Nanobody design against a Roizmanbacteria nuclease domain

The chemical problem at this site is that oily and polar side chains share one largely helical surface, bordered by strand and loop residues. A binder has to cover nonpolar groups without cutting polar ones off from water and leaving them unpaired. The target is a Phage-Barnase-EndoU-ColicinE5/D-RelE like nuclease 2 domain-containing protein from Candidatus Roizmanbacteria, and the sequence may represent just one domain of it.

Target sequence: MSHQTFKSRSDVPIRLTSERLAHILENHQEMMSYVFELEVIIRDPDYIIEGKQQERISLREYKNYYLVVIYKEDQNTKDGFIITAFKTTNIQYYSRKNILWKKI

Starting nanobody (VHH, 114 residues): QVQLVETGGGLVQPGGSLRLSCTASGFTYSINLMTWYRQAPGKQRELVAVITSGGGIINYTDSVRGRFTISRDNTKNMVYLQMNSLKPEDTAVYYCNVNLANSWGQGTQVTVSS

Computed backbone of the complex, before any changes:
């Protein structure tokens, strides 16, 4: 199965499969312009917040928007995968979540 | 191992058309993503068009929507990009890719100039 892998800040390889990317682009068509940003959002986010069911939410702040990647990782098995990704301006929704890591 | 060969580029005037072809070998049939990218000098590579192996998902970046058409021929392992109403900003090297493979072809140069 073909996929790309991006290292998380915890040094866990996070998989992005071709099927998952196609699904993201179908549901979040704006991400056509940001496909190559997915790696930097995983590797170098502005902050990571806790999601439901042990999901992690990486957020990277850009000029007039934020790019978000939701993923899972397991440090014991060194495995993870991207669930979805999207662009948003609604950062205050996520500010009520537990911040797991924040860039200075 | 996947090998990709892009053809069909050339010099064309604004408003013209070109049809790019991509031949993939070493391709295994599963649910796959086939894509066209382009890279202009001094710019980052961008995704232009995407099609799944079954043809059920077809999408384009906004700047080419309505002018470009992606298609595929599974029997020949070929992907096409029909480019109509070409503009100078479409000038770039065009690359195809299969399933986010780490392999890239040499690309095909498209130049739109008066």
């Amino acid at each position: 199965m073909s996929h790309q892998t991006f290292k998380s800040r915890s040094d866990v390889p996070i998989r992005l499969t071709s099927e998952r990317l196609a699904h993201i682009l179908e549901n979040h068509q704006e991400m056509m312009s940001y496909v190559f940003e997915l790696e930097v959002i995983i590797r170098d986010p502005d902050y990571i917040i806790e999601g439901k069911q042990q999901e992690r939410i990486s957020l990277r702040e850009y000029k007039n928007y934020y790019l978000v990647v939701i993923y899972k990782e397991d440090q014991n098995t060194k495995d993870g995968f991207i669930i979805t990704a999207f662009k948003t301006t609604n950062i205050q929704y996520y500010s009520r979540k537990n911040i797991l890591w924040k860039k200075i | 191992q996947v090998q990709l060969v892009e053809t069909g580029g050339g010099l064309v005037q604004p408003g013209g058309s070109l049809r790019l072809s991509c031949t993939a070998s070493g391709f295994t049939y599963s649910i796959n993503l086939m894509t066209w990218y382009r890279q202009a000098p001094g710019k980052q590579r961008e995704l232009v068009a995407v099609i799944t192996s079954g043809g059920g998902i077809i999408n384009y970046t906004d700047s080419v929507r309505g002018r470009f058409t992606i298609s595929r021929d599974n029997t020949k392992n070929m992907v096409y990009l029909q480019m109509n109403s070409l503009k100078p900003e479409d000038t770039a090297v065009y690359y195809c890719n299969v399933n986010l493979a780490n392999s890239w072809g040499q690309g095909t140069q498209v130049t739109v100039s008066s």

All structures and binding effects here come from computation, and none has been measured. Numbering runs sequentially along each chain and follows no antibody scheme. Each step changes the nanobody and is compared with the baseline, the best design up to that point. The first baseline is the starting sequence, which has no reliably predicted position on the target.

Step 1. Computed for N99G: essentially unaltered binding to the target. The change removes an amide side chain from CDR3 and gives the backbone more freedom. Neither version settles into a dependable pose, so there are no contacts to interpret. The baseline keeps N99.

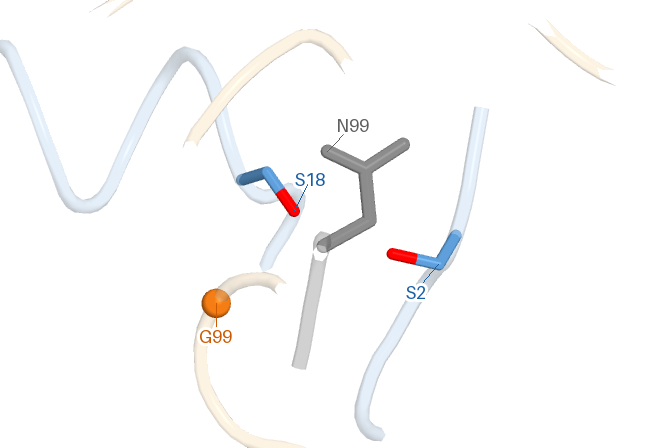
N99G near target S2 and S18, with the old side chain in gray, the new one in orange and target residues in blue. The close-ups each come from a single predicted structure, whose polar contacts are dashed; a bond that most other predictions lack is treated as absent in the text.

Step 2. Per the model, V50D probably impairs recognition of the target. A small hydrophobic residue in CDR2 becomes a charged one, which would be costly to bury. That explanation is tentative, since the placement of the nanobody is uncertain before and after. V50 stays.

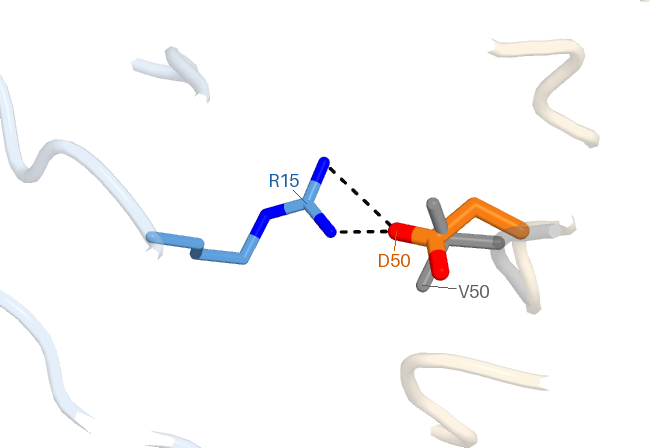
V50D near target R15, with the old binder laid onto the new pose.

Step 3. If L33I is introduced, the predicted verdict for binding is impairment. This CDR1 side chain keeps its size and hydrophobicity but branches closer to the backbone. Shape may therefore matter here, although neither design has a trustworthy pose to show how. L33 is retained.

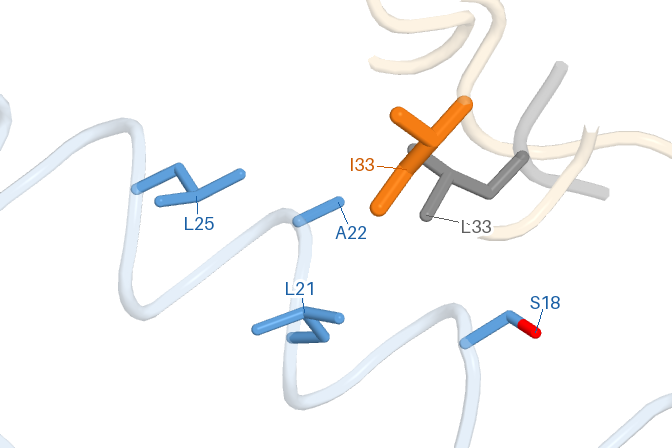
L33I with target S18, L21, A22 and L25.

Step 4. Introduced into the baseline, N32D produces a predicted gain in binding. Where the asparagine design has no dependable placement, the new CDR1 aspartate lies at the site and just grazes target M1 and S18. Such faint contact does not explain the gain. N32D is carried forward.

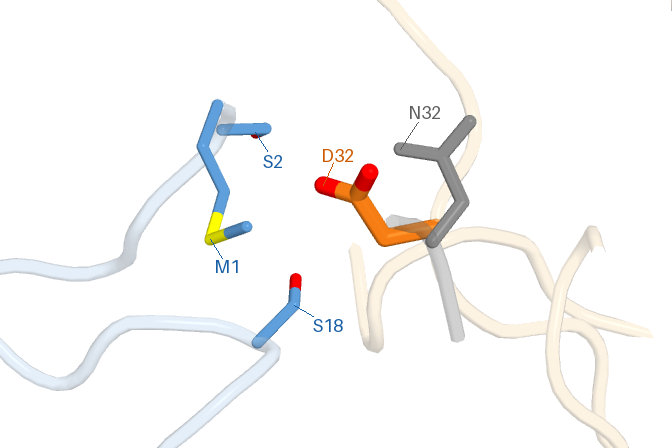
N32D with target M1, S2 and S18.

Step 5. Computed for I57L with N59R, both in CDR2: much tighter binding. Binder I57 makes no consistent contact, whereas L57 rests against target A22, L25 and E26. Binder N59 already hydrogen-bonds to the backbone of target L25 and touches target Q29. R59 keeps these contacts, adds hydrogen bonds to the target's E26 backbone and Q29, and reaches target M32. Framework L47 also meets target V35. Fuller coverage of the helical surface plausibly accounts for the gain, but the credit cannot be divided between the changes. Both enter the baseline.

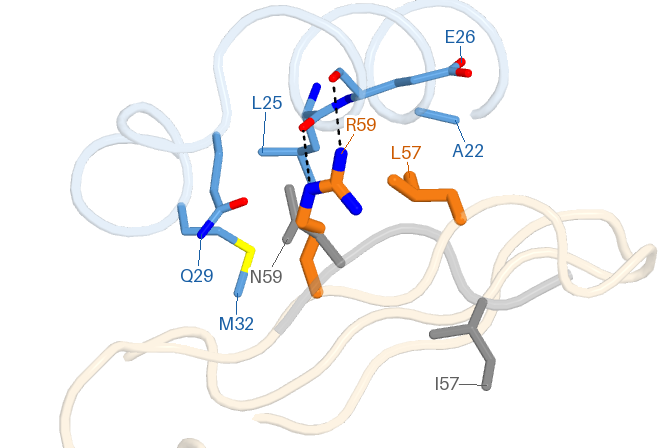
I57L and N59R with target A22, L25, E26, Q29 and M32.

Step 6. Per the model, V50F with R59M probably impairs recognition severely. Binder F50 touches target L25 and M32, just as the valine does. M59 lies against target L25, Q29 and M32 but cannot make the arginine's hydrogen bonds. Either the lost polar contacts or crowding by the ring could be responsible, and both changes are dropped.

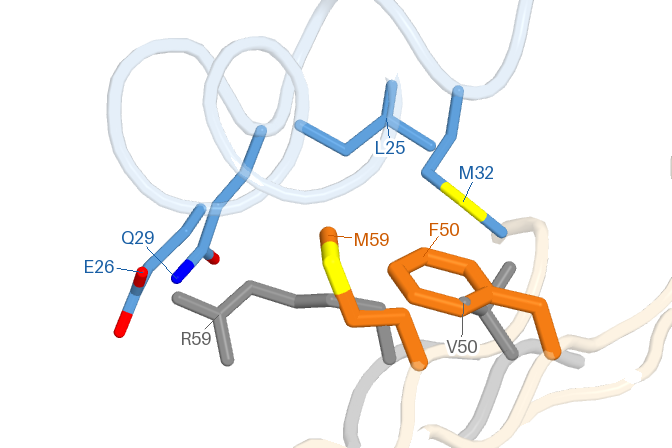
V50F and R59M with target L25, E26, Q29 and M32.

Step 7. If N99Q and L100D are introduced in CDR3, the expected verdict is impaired binding. Q99 keeps the asparagine's contact with target S18 and adds hydrogen bonds to target Q4 and the L16 backbone. However, binder L100 nestles among target Q4, L16, S18 and L21, while D100 only skims target S2, H3, T17 and S18. Binder D32 and L33 also lose their hold on target S18, and V50 leaves target M32. Lost hydrophobic packing may outweigh the new bonds, though neither change is isolated. The baseline stands.

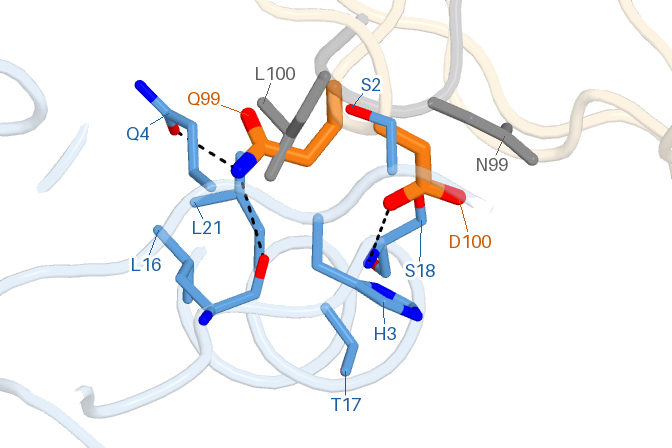
N99Q and L100D with target S2, H3, Q4, L16, T17, S18 and L21.

Step 8. Applied to the baseline, D32K produces no net change in predicted binding. Binder D32 now hydrogen-bonds to target S18, while the lysine finds no lasting partner. Since the charge reverses and the bond disappears at little cost, neither seems essential. D32 remains for the next step.

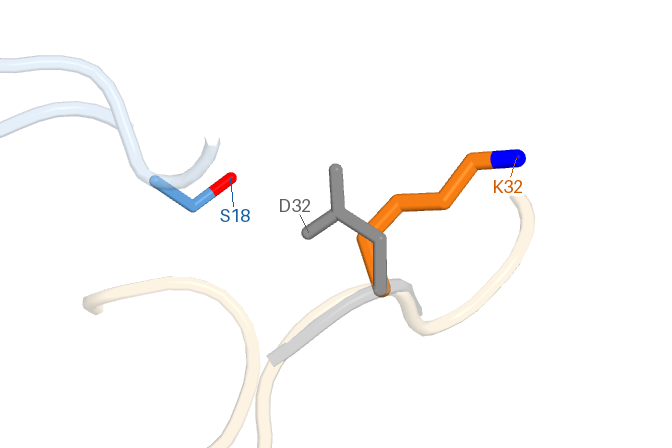
D32K with target S18.

Step 9. Computed for N99D: tighter binding. Binder N99 simply leans on target S18. The aspartate keeps that contact, hydrogen-bonds to the serine, and uses its own backbone to bond to target S2. Binder D32 gives up its bond to target S18. A carboxylate is a good acceptor for a serine hydroxyl, and position 99 may be the better place to supply one. N99D joins the baseline.

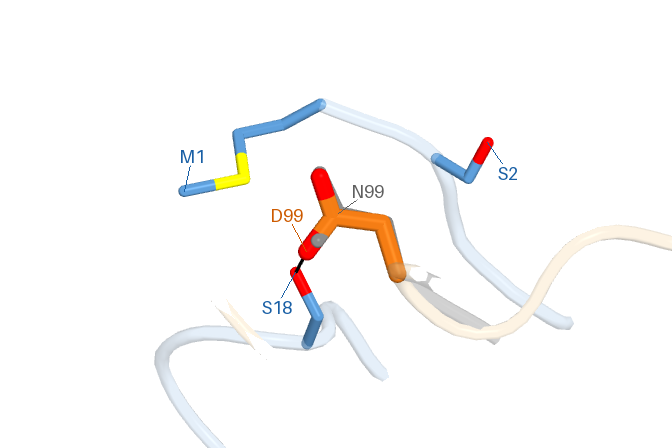
N99D with target M1, S2 and S18.

Step 10. Per the model, D99I probably weakens recognition by a large margin. The isoleucine sits against target T17 and S18, but the hydrogen bonds to target S2 and S18 are gone. Nonpolar contact appears to be a poor substitute for polar pairing at this edge of the site. D99 is kept.

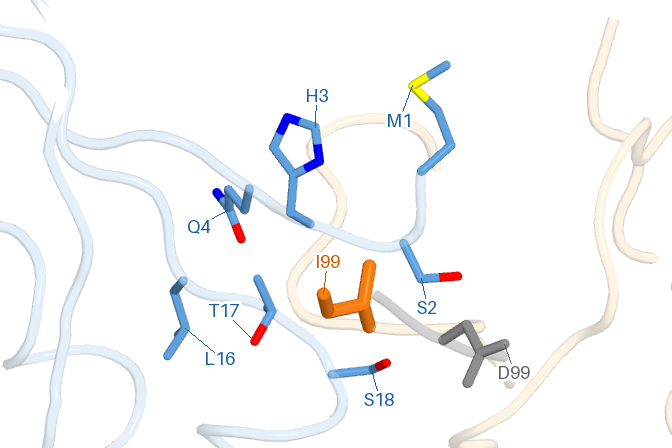
D99I with target M1, S2, H3, Q4, L16, T17 and S18.

Step 11. If R59P is introduced, the predicted verdict is a large impairment. Proline touches target Q29 and M32 but loses the hydrogen bonds to target Q29 and the L25 and E26 backbone. Binder L47 also parts from target V35, and L57 from target A22, while T61 gains contact with target M32 and D99 with target S2. This spread of effects suggests that proline, with its constrained backbone and no amide hydrogen, disturbs how CDR2 sits. R59 stays.

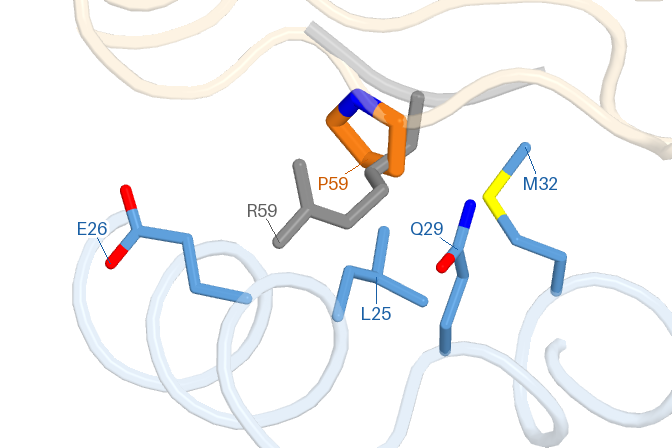
R59P with target L25, E26, Q29 and M32.

Step 12. In the same baseline, R59E produces no net change in modelled binding. Glutamate only rests against target Q29, without the arginine's hydrogen bonds or its contact with target M32. Those bonds therefore seem dispensable, and their loss alone is unlikely to explain steps 6 and 11. A flexible polar residue of either charge may be enough. The baseline retains R59.

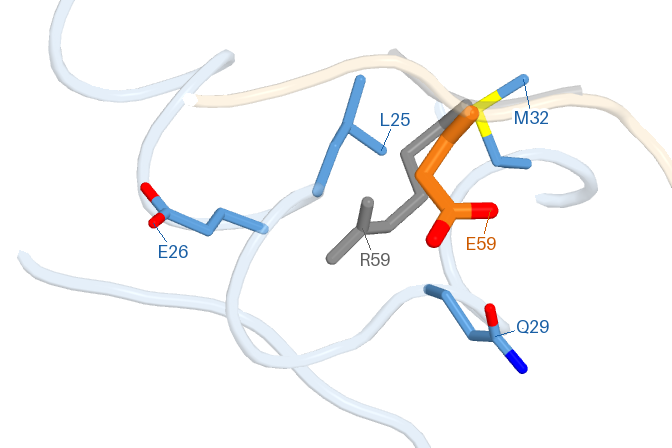
R59E with target L25, E26, Q29 and M32.

Step 13. Computed for L57R: much weaker binding. The arginine touches target E26 and forms a salt bridge with it, but abandons the leucine's contacts with target A22 and L25. Binder L33 also loses target L21, V50 loses target L25, and R59 loses target M32. An exposed charge pair apparently cannot repay the loss of nonpolar packing along the helix. L57 is kept.

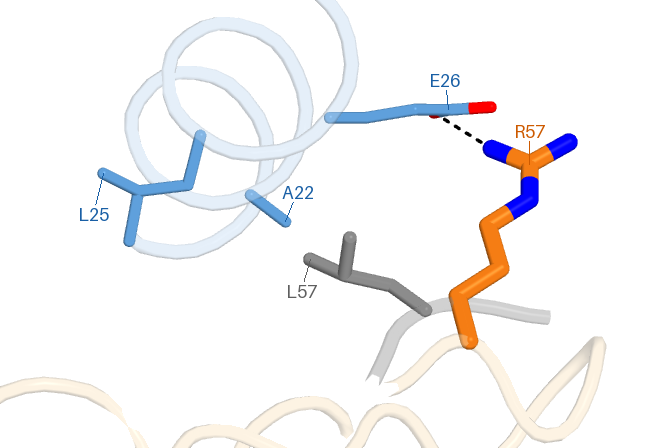
L57R with target A22, L25 and E26.

Step 14. Per the model, L33Q probably does major harm to recognition. Binder L33 fits against target S18 and L21, and with glutamine in its place the nanobody no longer has a reliable pose. Together with step 3, this suggests that the position needs both the hydrophobicity and the shape of leucine. The change is discarded.

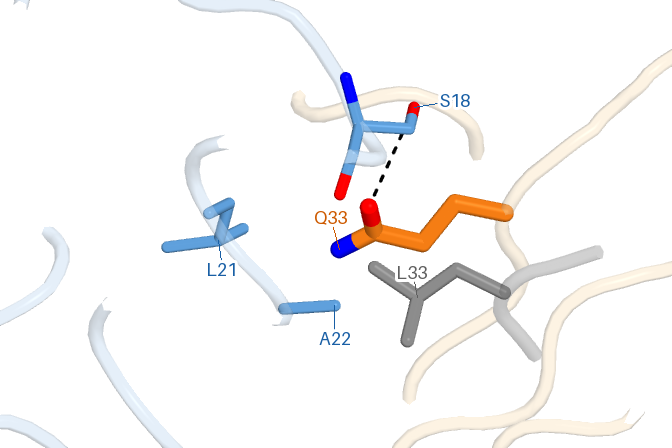
L33Q with target S18, L21 and A22.

Step 15. If V50I and D99I are introduced together, the computed verdict is heavily impaired binding. I50 adds target M32 to the valine's contact with target L25. I99 loses the aspartate's bonds to target S2 and S18 and only brushes target Q4 and L16. Binder D32 regains its bond to target S18, but R59 loses its bond to the target's E26 backbone, and L100 comes away from target L16 and S18. D99I alone gives a large predicted loss in step 10, so this result says little about V50I. Neither is adopted.

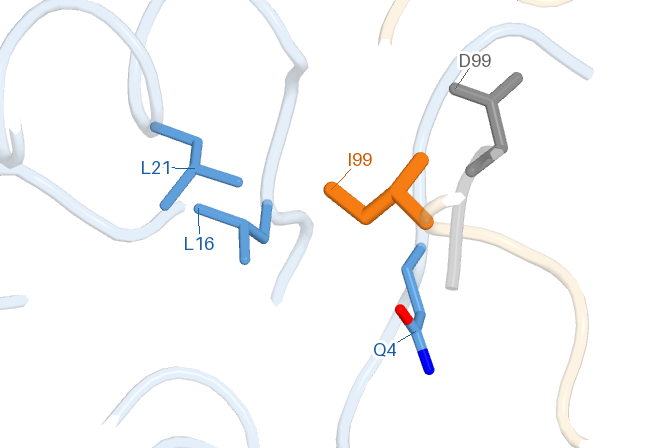
D99I with target Q4, L16 and L21, showing the old binder laid onto the new pose.

Step 16. Introduced into the baseline, V50Y produces a large loss in predicted binding. Tyrosine touches target L25 as valine does, but binder L33 separates from target L21, and L57 from target A22 and L25. The bulky ring probably holds its neighbours off the helix, which would also fit the phenylalanine result in step 6. V50 remains.

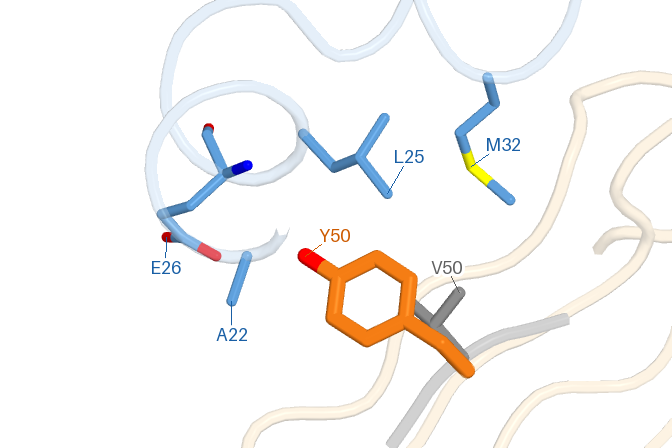
V50Y with target A22, L25, E26 and M32.

Step 17. Computed for N102R: about the same binding. This CDR3 asparagine has only glancing contact with target H3 and Q4, while arginine hydrogen-bonds to the backbone of target H3. Meanwhile binder D99 loses its backbone bond to target S2, L100 loses target Q4, and R59 loses target M32. The gain and losses may cancel, and N102 stays.

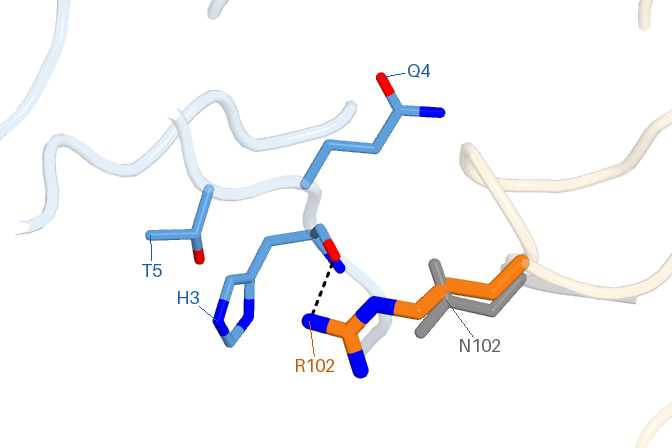
N102R with target H3, Q4 and T5.

Step 18. Per the model, L100I probably leaves recognition intact. The isoleucine keeps contact with target L16 and S18 and trades target Q4 and L21 for H3 and T17. Binder Y29 also meets target M1. This part of the site seems able to accommodate either hydrophobic shape. The baseline keeps L100.

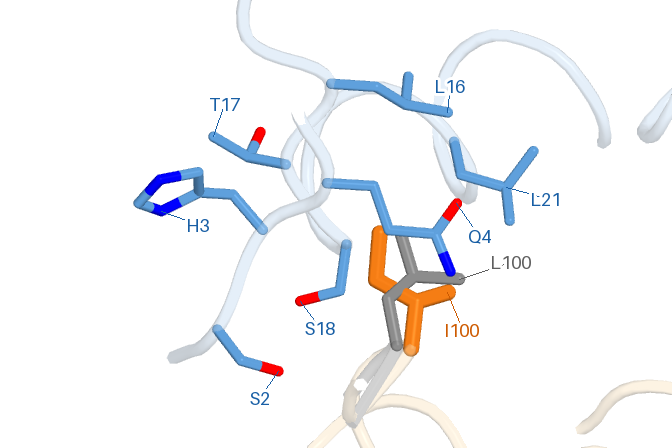
L100I with target S2, H3, Q4, L16, T17, S18 and L21.

Step 19. If D32F is introduced, the predicted verdict for binding is improvement. By now binder D32 touches only target M1, whereas phenylalanine lies across target S18, E19 and A22. Binder Y29 picks up target M1, and L57 loses target L25. The ring probably helps by covering helix surface that the aspartate leaves open, next to the small alanine side chain. D32F is carried forward.

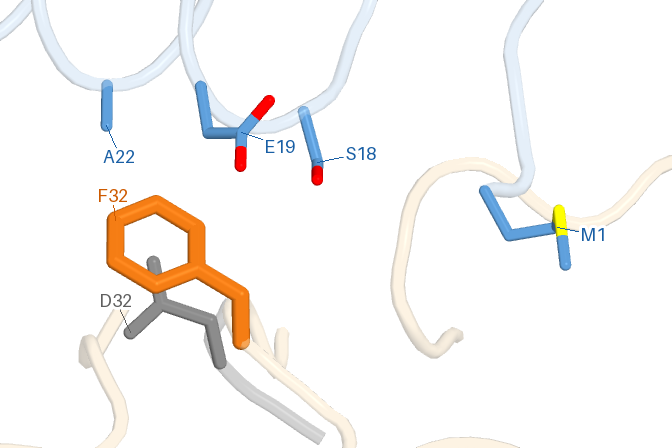
D32F with target M1, S18, E19 and A22.

The best design overall is the one from step 19, which differs from the start by N32F, I57L, N59R and N99D. It is predicted to bind far better than the starting nanobody, and its modelled interface is confident.

Final sequence: QVQLVETGGGLVQPGGSLRLSCTASGFTYSIFLMTWYRQAPGKQRELVAVITSGGGLIRYTDSVRGRFTISRDNTKNMVYLQMNSLKPEDTAVYYCNVDLANSWGQGTQVTVSS

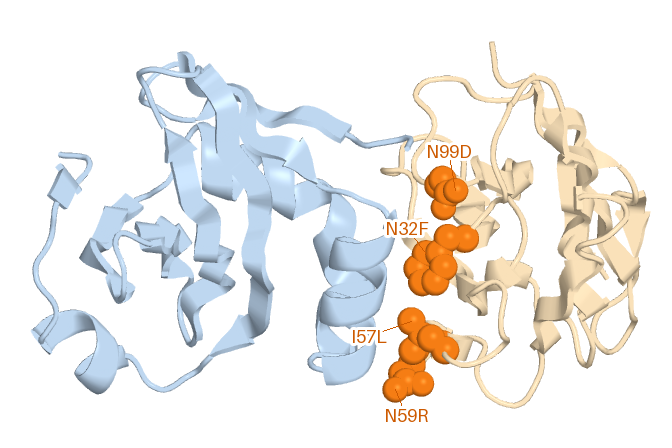
The whole final complex, with the target in pale blue, the binder in pale orange and the side chains that differ from the start as orange spheres.

The predictions favor a binder that lays well-fitted hydrophobic side chains along the target helix from S18 to E26. That means phenylalanine at binder position 32 over target S18, E19 and A22, leucine at 33 against target S18 and L21, a compact valine at 50 against target L25, and leucine at 57 against target A22 and E26. Binder position 100 extends this patch to target L16 and takes leucine or isoleucine. Framework Y37 and R45 contact target F36, framework L47 contacts target M32 and V35, and CDR1 Y29 contacts target M1, though none of these binder positions is varied here.

At the edges, the predictions favor polar residues. Aspartate at binder position 99 pairs with target S18 and, through its backbone, with target S2. Position 59 faces target Q29, where arginine forms a hydrogen bond but glutamate does about as well. Position 102 accepts asparagine or arginine.

The choices to avoid, according to the predictions, are aromatic bulk or aspartate at binder position 50, isoleucine or glutamine at 33, arginine at 57, proline at 59 and isoleucine at 99. Aspartate at 100 is also suspect, though it appears only in a paired change. On this target, a new hydrogen bond or salt bridge is not expected to help if it costs the hydrophobic packing nearby.